# Tuning a minibinder against dihydrodipicolinate synthase

The target is a dihydrodipicolinate synthase from the leotiomyceta fungi, possibly a single domain of the protein.

Target sequence: MYYNIPSASGVTLEPEAIASLADVGVRYMKDTSGNGPALTEMLFHRTDRVTTFNGWDTLTFYGLAAGAKGSVWGASNIIPELSMELWDAMASNDLVKGRQLWAKIWPVCKFLESHNYAAAVKTGMGLRGWYTGGNRKPFKLLGETDKEKLRTILKDAGVQVA

The starting binder has 70 residues: SARRFRVRNADDLELVRAAIQRLAALIGREINPDISVEMRFRGDELYASAYDRDSDGGEPLASVVLERTH

A model of the two together, with the target as the first chain:
């Protein structure tokens, strides 16, 4: 069973409390708290109870370095090629390449966190020339000023921009 | 629609444990790695939903709301 910790709306359980959820069938958890120390405790001291994934975009490099089995992050929707390269570099213990990649990836992650996350991801997919398709519901894209900031960030990361 | 339950004098961990147990009972099948549970606190209410991981954001298998009472 996967358990997601709410990042925006509730009291965060301490690592010991999260680990105790194994007693009611939790085996995996996605940490969206942004709490690096808590993520570290889960990854290094609670692995016999619960397997932890990082779900906080700007912790991705540190989570991979600490041995998180994966990362669930919205930036991978707009820079999937860089996300794969980072994964491969960190999985092969190439920290020099991993740090070089993270320097390009982190500004994208930080931008998404600093704006309406869903709107920023959808705007970025448009900048990549990728039509998202699906249901047409009223939803917000970023304003033109923020869209152009994101365009620059993506160009500086070295990805194709439409 | 979500099933609602009231829990007296529960702390956050007790609410989370109760939500997992209630979802498991409502699903009525063996809990396994293919079940994803998402939760959100909203004041004295805990909203919890269980999903089949393979459904890719489809309709939940079960949903509950646990209300903390005194």

The site on the target includes an N-terminal strand (Met1 to Tyr3), the stretch from Ala8 to Leu13, a helix face (Ala17, Ser20, Leu21, Asp23, Val24) and the segment from Gly25 to Tyr28. The binder meets it with its first helix, its second strand and nearby loops.

All structures and binding changes here are computed rather than measured, and reflect how a structure prediction model rates each variant's interface. Every mutation is in the binder, and each mutant is built on and compared with the current lead, initially the starting design.

## Val16 to Leu, Val37 to Gln, Arg53 to Tyr

Q: Val16 rests against target Tyr3, Leu13 and Leu21. Val37 touches target Met1 and pairs with the backbone of Tyr2 and Asn4, while Arg53 meets target Tyr2. What happens when all three change?

A: Predicted affinity falls sharply, and the starting design stays. The mutant cannot be placed reliably, so its contacts are unknown. Crowding at 16 or a polar group at 37 might be responsible.

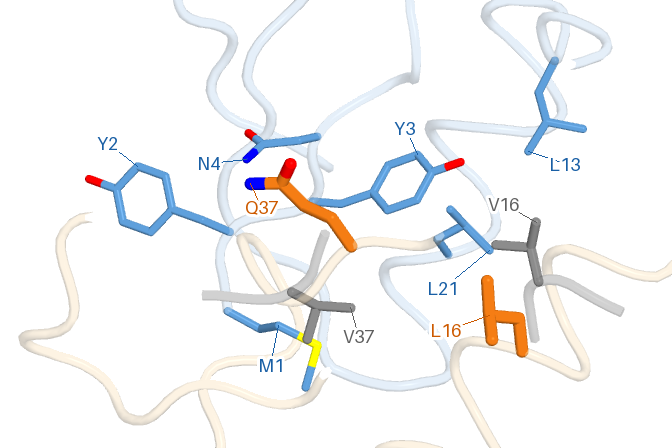
Val37 to Gln and Val16 to Leu, overlaid on the earlier pose, with old side chains gray, new ones orange, and target residues including Met1, Tyr3 and Leu21 blue. Here and below, any dashes link polar atoms that lie close in one sampled model; the text counts only contacts that most of the models share.

## Arg17 to Lys, Val37 to Leu

Q: Arg17 hydrogen-bonds to the backbone of target Ser20, and Val37 pairs with the target strand. Do two conservative mutations matter?

A: They are predicted to be tolerated, with no gain, and are not kept. Lys17 bonds to target Ser20 and forms a salt bridge with Asp23, but Leu37 loses the strand pairing. These effects may cancel.

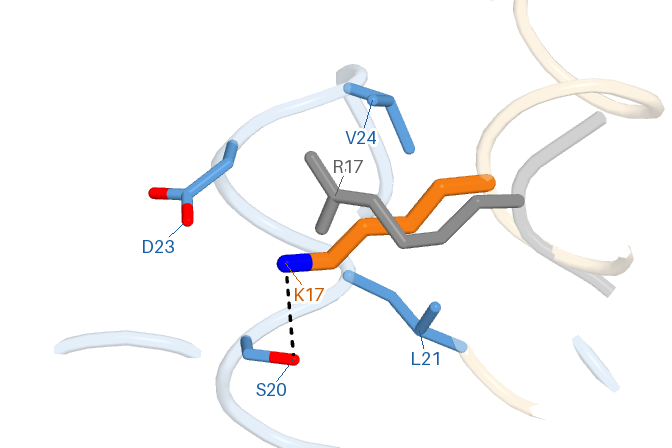
Arg17 to Lys, beside target Ser20, Leu21, Asp23 and Val24.

## Ala24 to Gln

Q: Ala24, on the binder helix, has no steady contact with the target. What does a longer, polar side chain do here?

A: Predicted affinity increases, and this mutant becomes the current lead. Gln24 hydrogen-bonds to the backbone of target Val24. Its amide spans a gap that alanine cannot, which apparently outweighs contacts lost elsewhere with target Met1 and Asn4.

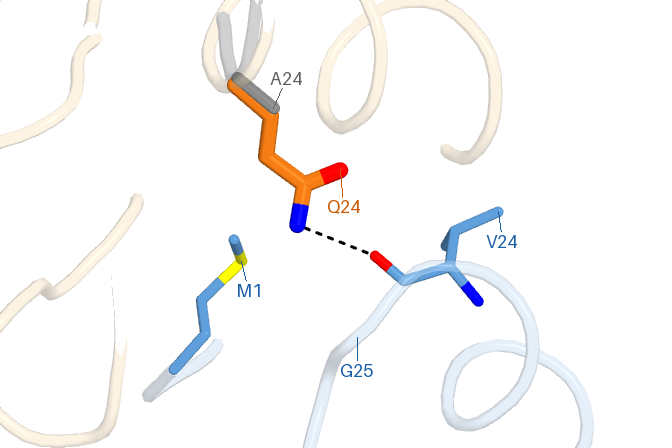
Ala24 to Gln, with target Met1, Val24 and Gly25.

## Asp12 to Pro, Arg40 to Tyr

Q: Helix residue Asp12 grazes target Leu13, and strand residue Arg40 bonds to the backbone of target Ala8. How do proline and tyrosine compare?

A: The mutant scores below the current lead and is dropped. Pro12 lies against target Val11, while Tyr40 finds no steady partner. Either the lost bond or proline's tendency to disturb helices could contribute.

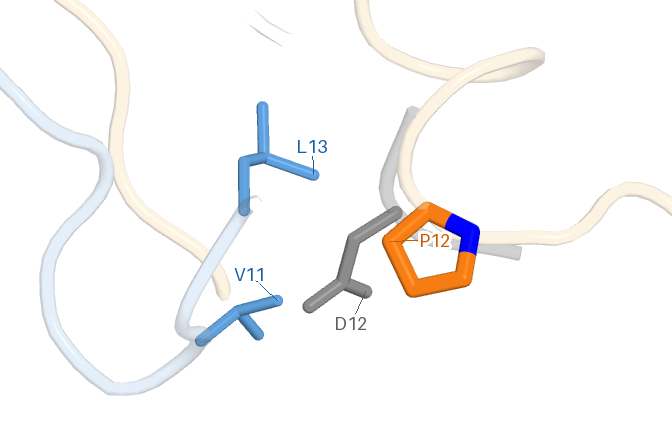
Asp12 to Pro, near target Val11 and Leu13.

## Arg17 to Lys, Ser36 to Arg, Val37 to Leu

Q: Arg17 bonds to target Ser20, Ser36 brushes target Asn4, and Val37 pairs with that asparagine's backbone. What follows when Arg36 joins the earlier conservative pair?

A: Predicted affinity is lower, so none is kept. Lys17 again reaches target Asp23 and Arg36 leans on target Tyr3, but Leu37 loses its backbone pairing. Arg36 is a suspect, although the background has changed too.

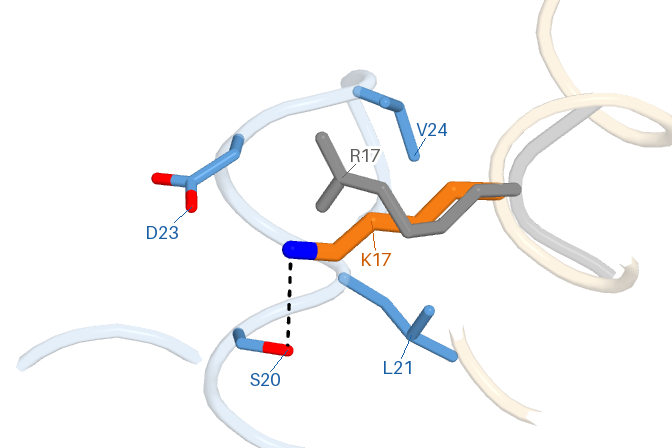
Arg17 to Lys, facing target Ser20, Leu21, Asp23 and Val24.

## Met39 to Leu

Q: Met39, on the binder strand, only skims target Ser9. Does a branched side chain make a difference?

A: It is predicted to be harmful, and methionine stays. Leu39 lightly touches target Tyr2, Ala8 and Ser9, and other binder residues even gain bonds, so the contacts do not explain the result.

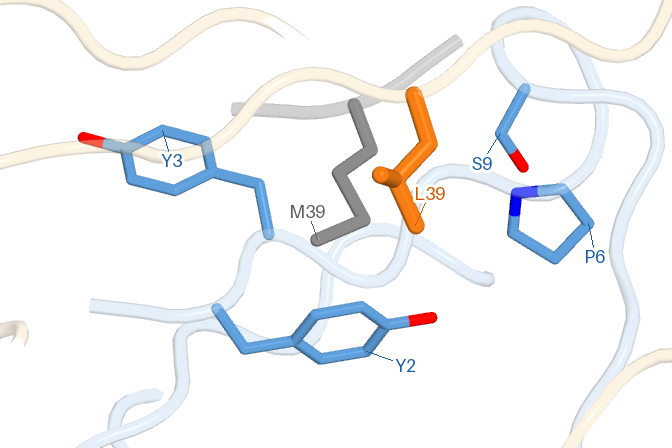
Met39 to Leu, among target Tyr2, Tyr3, Pro6 and Ser9.

## Val37 to Leu

Q: Val37 pairs with the backbone of target Asn4. What does leucine do on its own?

A: It is predicted to be harmless but no improvement, so valine remains. Leu37 pairs with target Met1 and Tyr3 and touches Tyr2. One backbone pairing seems to substitute for another.

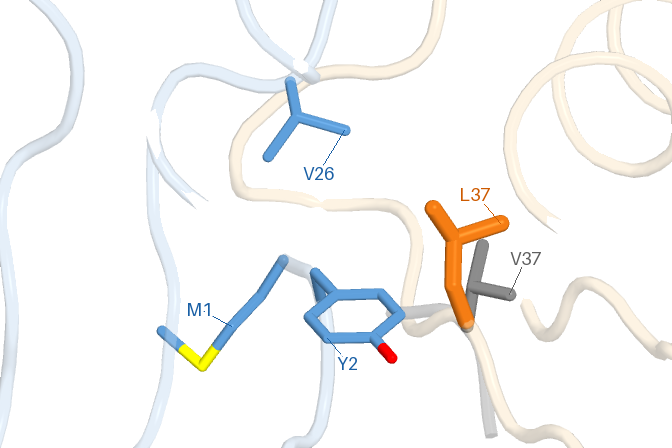
Val37 to Leu, with target Met1, Tyr2 and Val26.

## Asp12 to Ser, Phe41 to Tyr

Q: Asp12 hardly reaches target Leu13, while Phe41 shares a backbone hydrogen bond with target Ser9 and rests on Val11. What comes of removing a charge and giving the ring a hydroxyl?

A: The pair is predicted to be advantageous and joins the current lead. Ser12 stays peripheral. Tyr41 keeps the old contacts and adds target Gly10, while binder Glu38 and Arg40 settle against target Tyr3 and Ser9, respectively. A closer fit along the strand is plausible, though neither mutation can be credited alone.

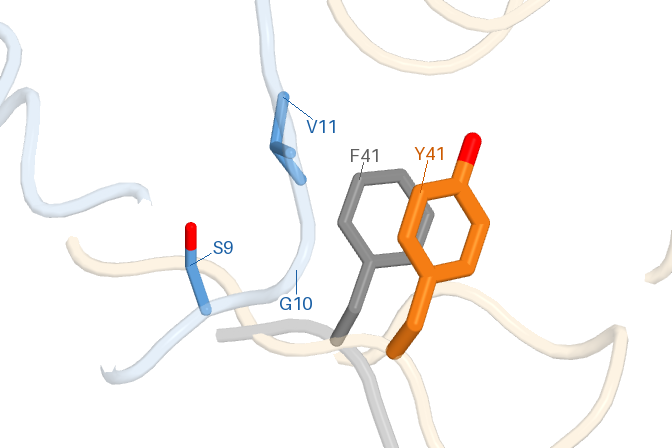
Phe41 to Tyr, against target Ser9, Gly10 and Val11.

## Ser36 to Gly, Val37 to Leu, Met39 to Tyr

Q: Ser36 now touches target Tyr3, Val37 pairs with target Met1 and Tyr3, and Met39 contacts target Tyr2. How does the strand take three mutations?

A: The mutant scores far below the current lead and is discarded. Tyr39 reaches target Tyr2 and Val11, but Gly36 makes little contact, and bonds to the backbones of target Tyr3 and Ala8 disappear. Added bulk beside a flexible glycine may unseat the strand.

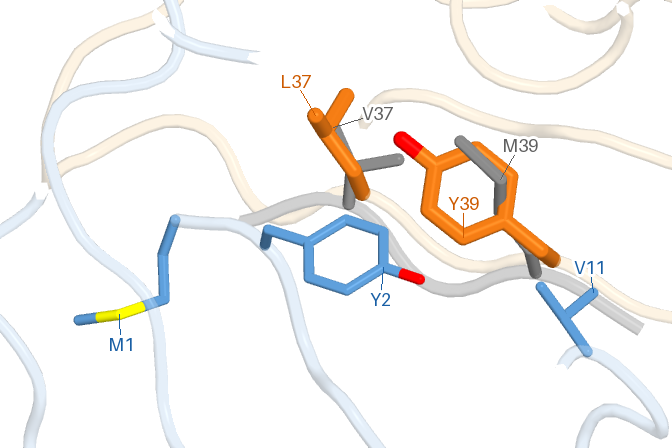
Met39 to Tyr and Val37 to Leu, with target Met1, Tyr2 and Val11.

## Asn32 to Phe, Met39 to Leu, Arg53 to Phe

Q: Loop residue Asn32 bonds to the backbone of target Gly25 and Arg27. Met39 meets target Tyr2, and Arg53 grazes target Met1 and Tyr3. What does a more hydrophobic surface bring?

A: Predicted affinity decreases steeply, and the set is dropped. All three new side chains touch the target, but Phe32 cannot make asparagine's hydrogen bonds. That loss may add to the cost of Leu39, already predicted to be harmful alone.

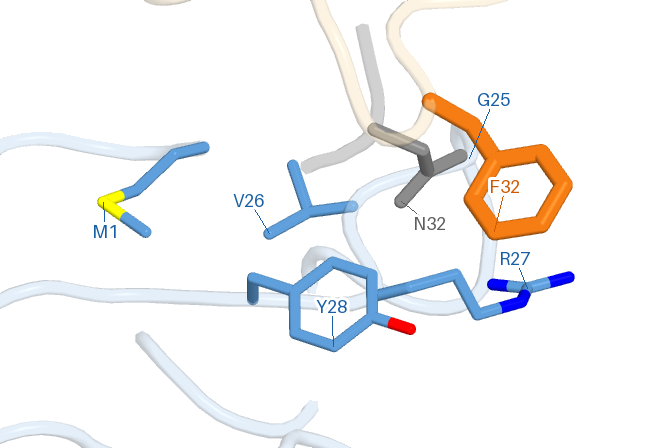
Asn32 to Phe, near target Gly25, Arg27 and Tyr28.

## Gln24 to Asn, Glu30 to Arg

Q: Gln24 bonds to the backbone of target Val24, and loop residue Glu30 skims target Gly25. What about a shorter amide and a reversed charge?

A: Together they are predicted to be very damaging, and neither is kept. Asn24 retains the bond, and Arg30 has no steady partner. The contacts offer little explanation for so large a change.

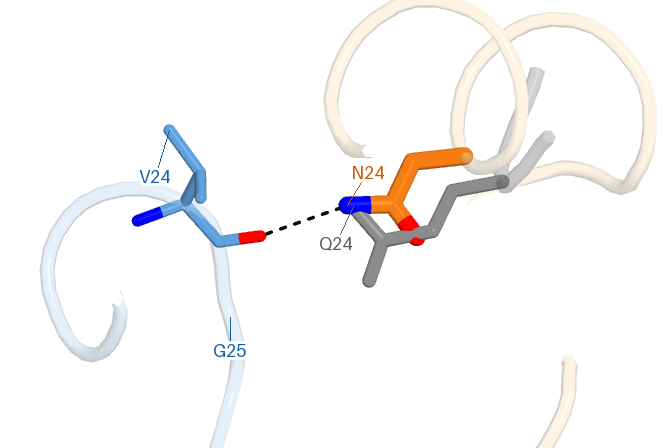
Gln24 to Asn, beside target Val24 and Gly25.

## Val37 to Leu, in the Ser12 and Tyr41 background

Q: In the current lead, Val37 already pairs with target Met1 and Tyr3. How does leucine fare here?

A: Predicted affinity is lower, and valine stays. Leu37 keeps the pairing and adds target Tyr2, but other binder residues lose contacts with target Ala8, Val24 and Val26. Whether its extra bulk fits seems to depend on the surrounding sequence.

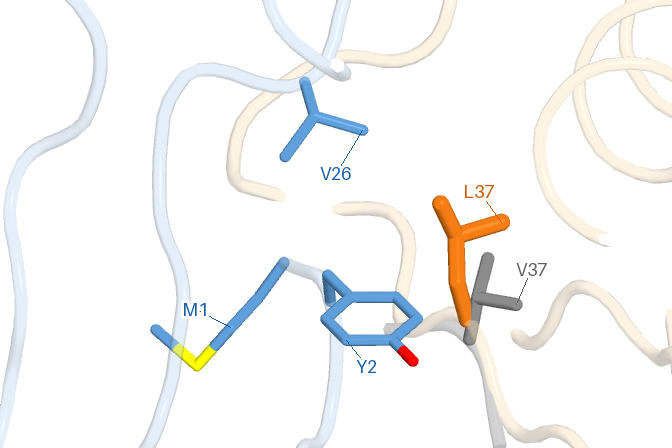
Val37 to Leu, alongside target Met1, Tyr2 and Val26.

## Leu13 to Ser

Q: Binder Leu13 nestles against the target's own Leu13 and Ala17. What happens with a small, polar residue there?

A: Predicted affinity is much lower, so leucine is retained. Ser13 only brushes target Leu13, Ala17 and Ser20. As this is a single mutation, lost hydrophobic packing is the likely cause.

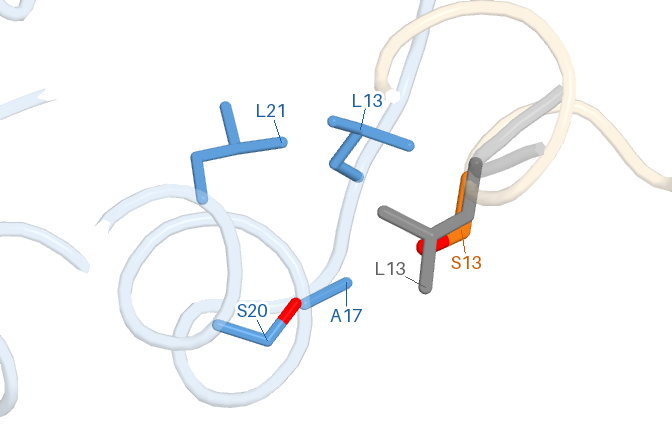
Binder Leu13 to Ser, with target Leu13, Ala17, Ser20 and Leu21.

## Arg17 to Leu, Asn32 to Val

Q: Arg17 now bonds to target Ser20, forms a salt bridge with Asp23 and touches Val24. Asn32 bonds to target Gly25 and Arg27. How do aliphatic replacements compare?

A: They score far below the current lead and are set aside. Leu17 lies on target Leu21 and Val24, while Val32 scarcely reaches target Met1. Nonpolar contact probably cannot repay the polar bonds lost at both positions.

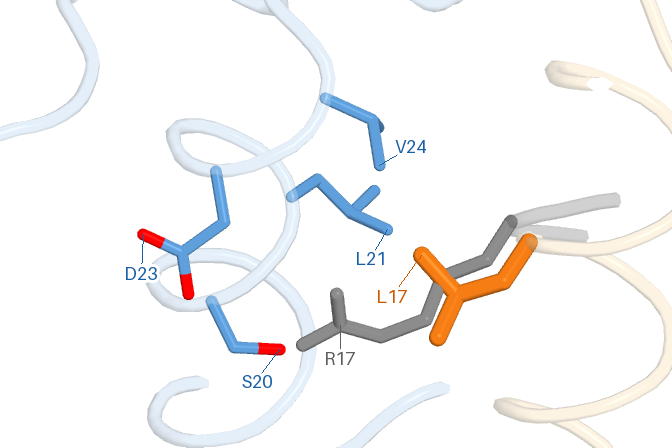
Arg17 to Leu, beside target Ser20, Leu21, Asp23 and Val24.

## Glu30 to Arg, Val37 to Leu, Glu38 to Phe

Q: Glu30 skims target Gly25, Val37 pairs with target Met1 and Tyr3, and Glu38 leans on that tyrosine. What if both acids go as leucine returns?

A: The combination is predicted to be tolerated, and the current lead stands. Leu37 keeps the pairing, Phe38 still meets target Tyr3, and Arg30 has no steady contact, while the binder helix loses some packing. Tolerance of Arg30 here hints that Asn24 drove the earlier drop.

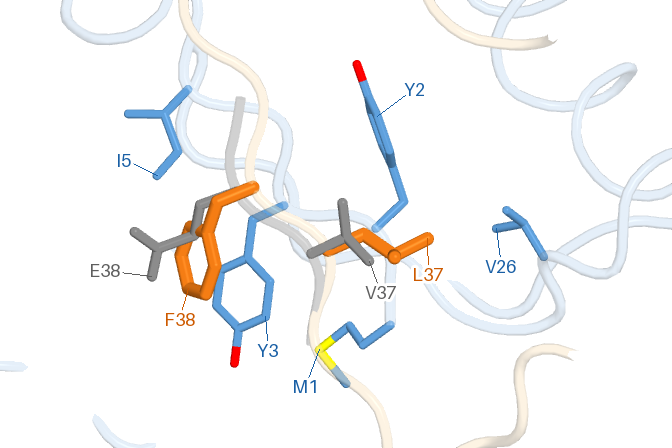
Val37 to Leu and Glu38 to Phe, with target Met1, Tyr2, Tyr3, Ile5 and Val26.

## Arg17 to His, Arg40 to Lys, Arg53 to Lys

Q: Arg17 engages target Ser20, Asp23 and Val24, Arg40 bonds to target Ala8 and touches Ser9, and Arg53 grazes the target strand. What does replacing these arginines do?

A: It is predicted to be strongly harmful, and the mutant is dropped. His17 bonds to target Ser20 but lacks the salt bridge, Lys40 loses target Ala8, and Lys53 has no steady contact. Histidine, short and mostly neutral, is probably a poor partner for target Asp23.

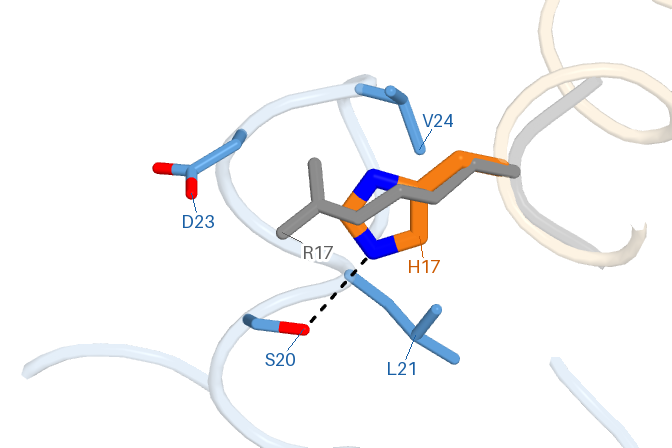
Arg17 to His, near target Ser20, Leu21, Asp23 and Val24.

## Arg17 to Lys, Ser36 to Gly, Arg40 to Tyr

Q: Arg17 holds target Ser20 and Asp23, Ser36 touches target Tyr3, and Arg40 contacts target Ala8 and Ser9. Each mutation has appeared before, but how do they behave together?

A: Predicted affinity is higher, and all three enter the current lead. Lys17 keeps a bond to target Ser20 and the salt bridge, and adds target Leu21. Gly36 makes little contact, Tyr40 rests on target Ser9, and binder Arg53 gains target Met1. Lysine's charged tip and nonpolar stem may suit the target helix, though its contribution is not isolated.

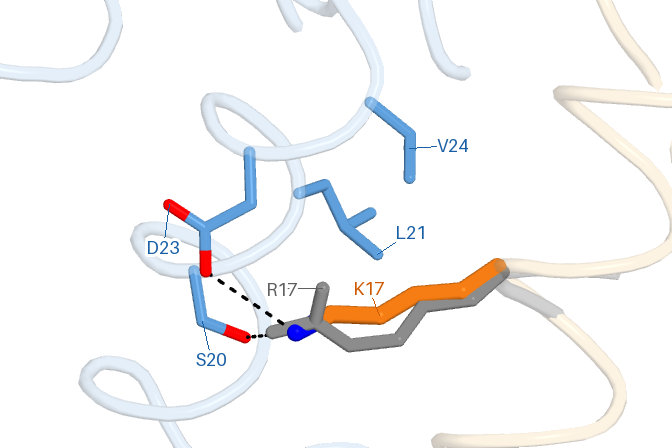
Arg17 to Lys, with target Ser20, Leu21, Asp23 and Val24.

## Leu13 to Met, Asn32 to Tyr, Pro33 to Leu

Q: Binder Leu13 sits on target Leu13 and Ala17, Asn32 now pairs with the backbone of target Met1, and Pro33 lies against target Tyr28. What do longer side chains bring?

A: Predicted affinity decreases greatly, and none is kept. No dependable binding arrangement emerges, so contacts cannot explain it. Losing proline's rigidity may loosen the loop, but any of the three could contribute.

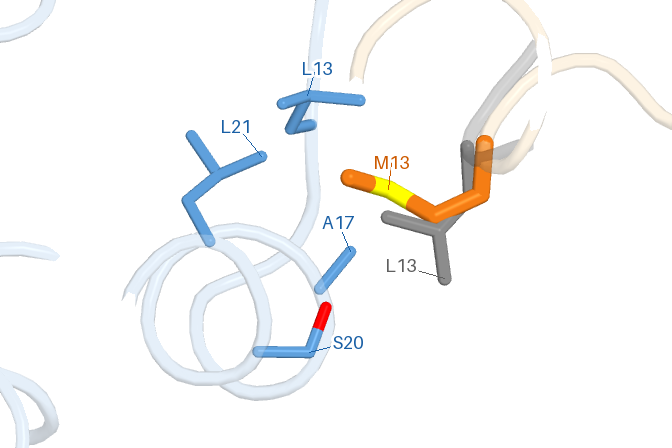
Binder Leu13 to Met, with target Leu13, Ala17, Ser20 and Leu21.

## The final design and what the target favors

The best design carries Asp12 to Ser, Arg17 to Lys, Ala24 to Gln, Ser36 to Gly, Arg40 to Tyr and Phe41 to Tyr. It scores far above the start, with a confidently predicted interface.

Final sequence: SARRFRVRNADSLELVKAAIQRLQALIGREINPDIGVEMYYRGDELYASAYDRDSDGGEPLASVVLERTH

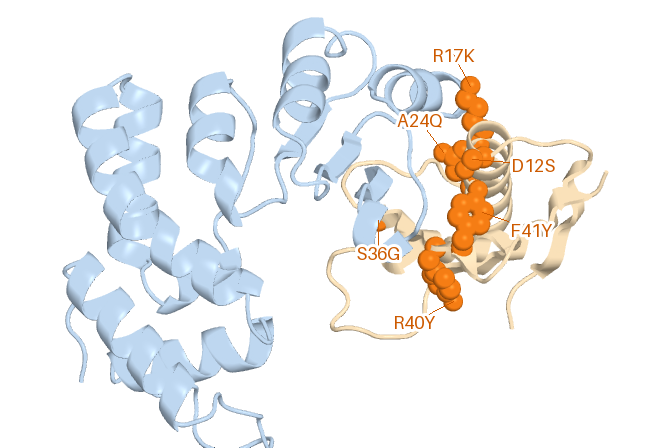
The final complex, with the target pale blue, the binder pale orange and side chains that differ from the start as orange spheres.

On the binder helix, the predictions favor hydrophobic Leu13, Val16 and Ile20 covering target Leu13, Ala17, Leu21, Val24 and Val26, with the clearest evidence for binder Leu13. Beside them, they favor a long, positive residue at 17 for target Ser20 and Asp23, and glutamine at 24 to reach the backbone of target Val24.

In the binder's loop and strand, they favor keeping Asn32 and Pro33, backbone pairing through Ile35 and Val37, flexible methionine at 39, and an aromatic ring at 41 over target Gly10 and Val11.

They argue against a small polar residue at binder position 13, and against leucine at 39, while leucine at 37 offers no gain. Less certainly, because these mutations come in groups, they disfavor losing the charge at 17, shortening Gln24 or making position 32 hydrophobic. Lys17, Gly36 and Tyr40 each appear in both higher- and lower-scoring mutants, so the predictions support them as a combination.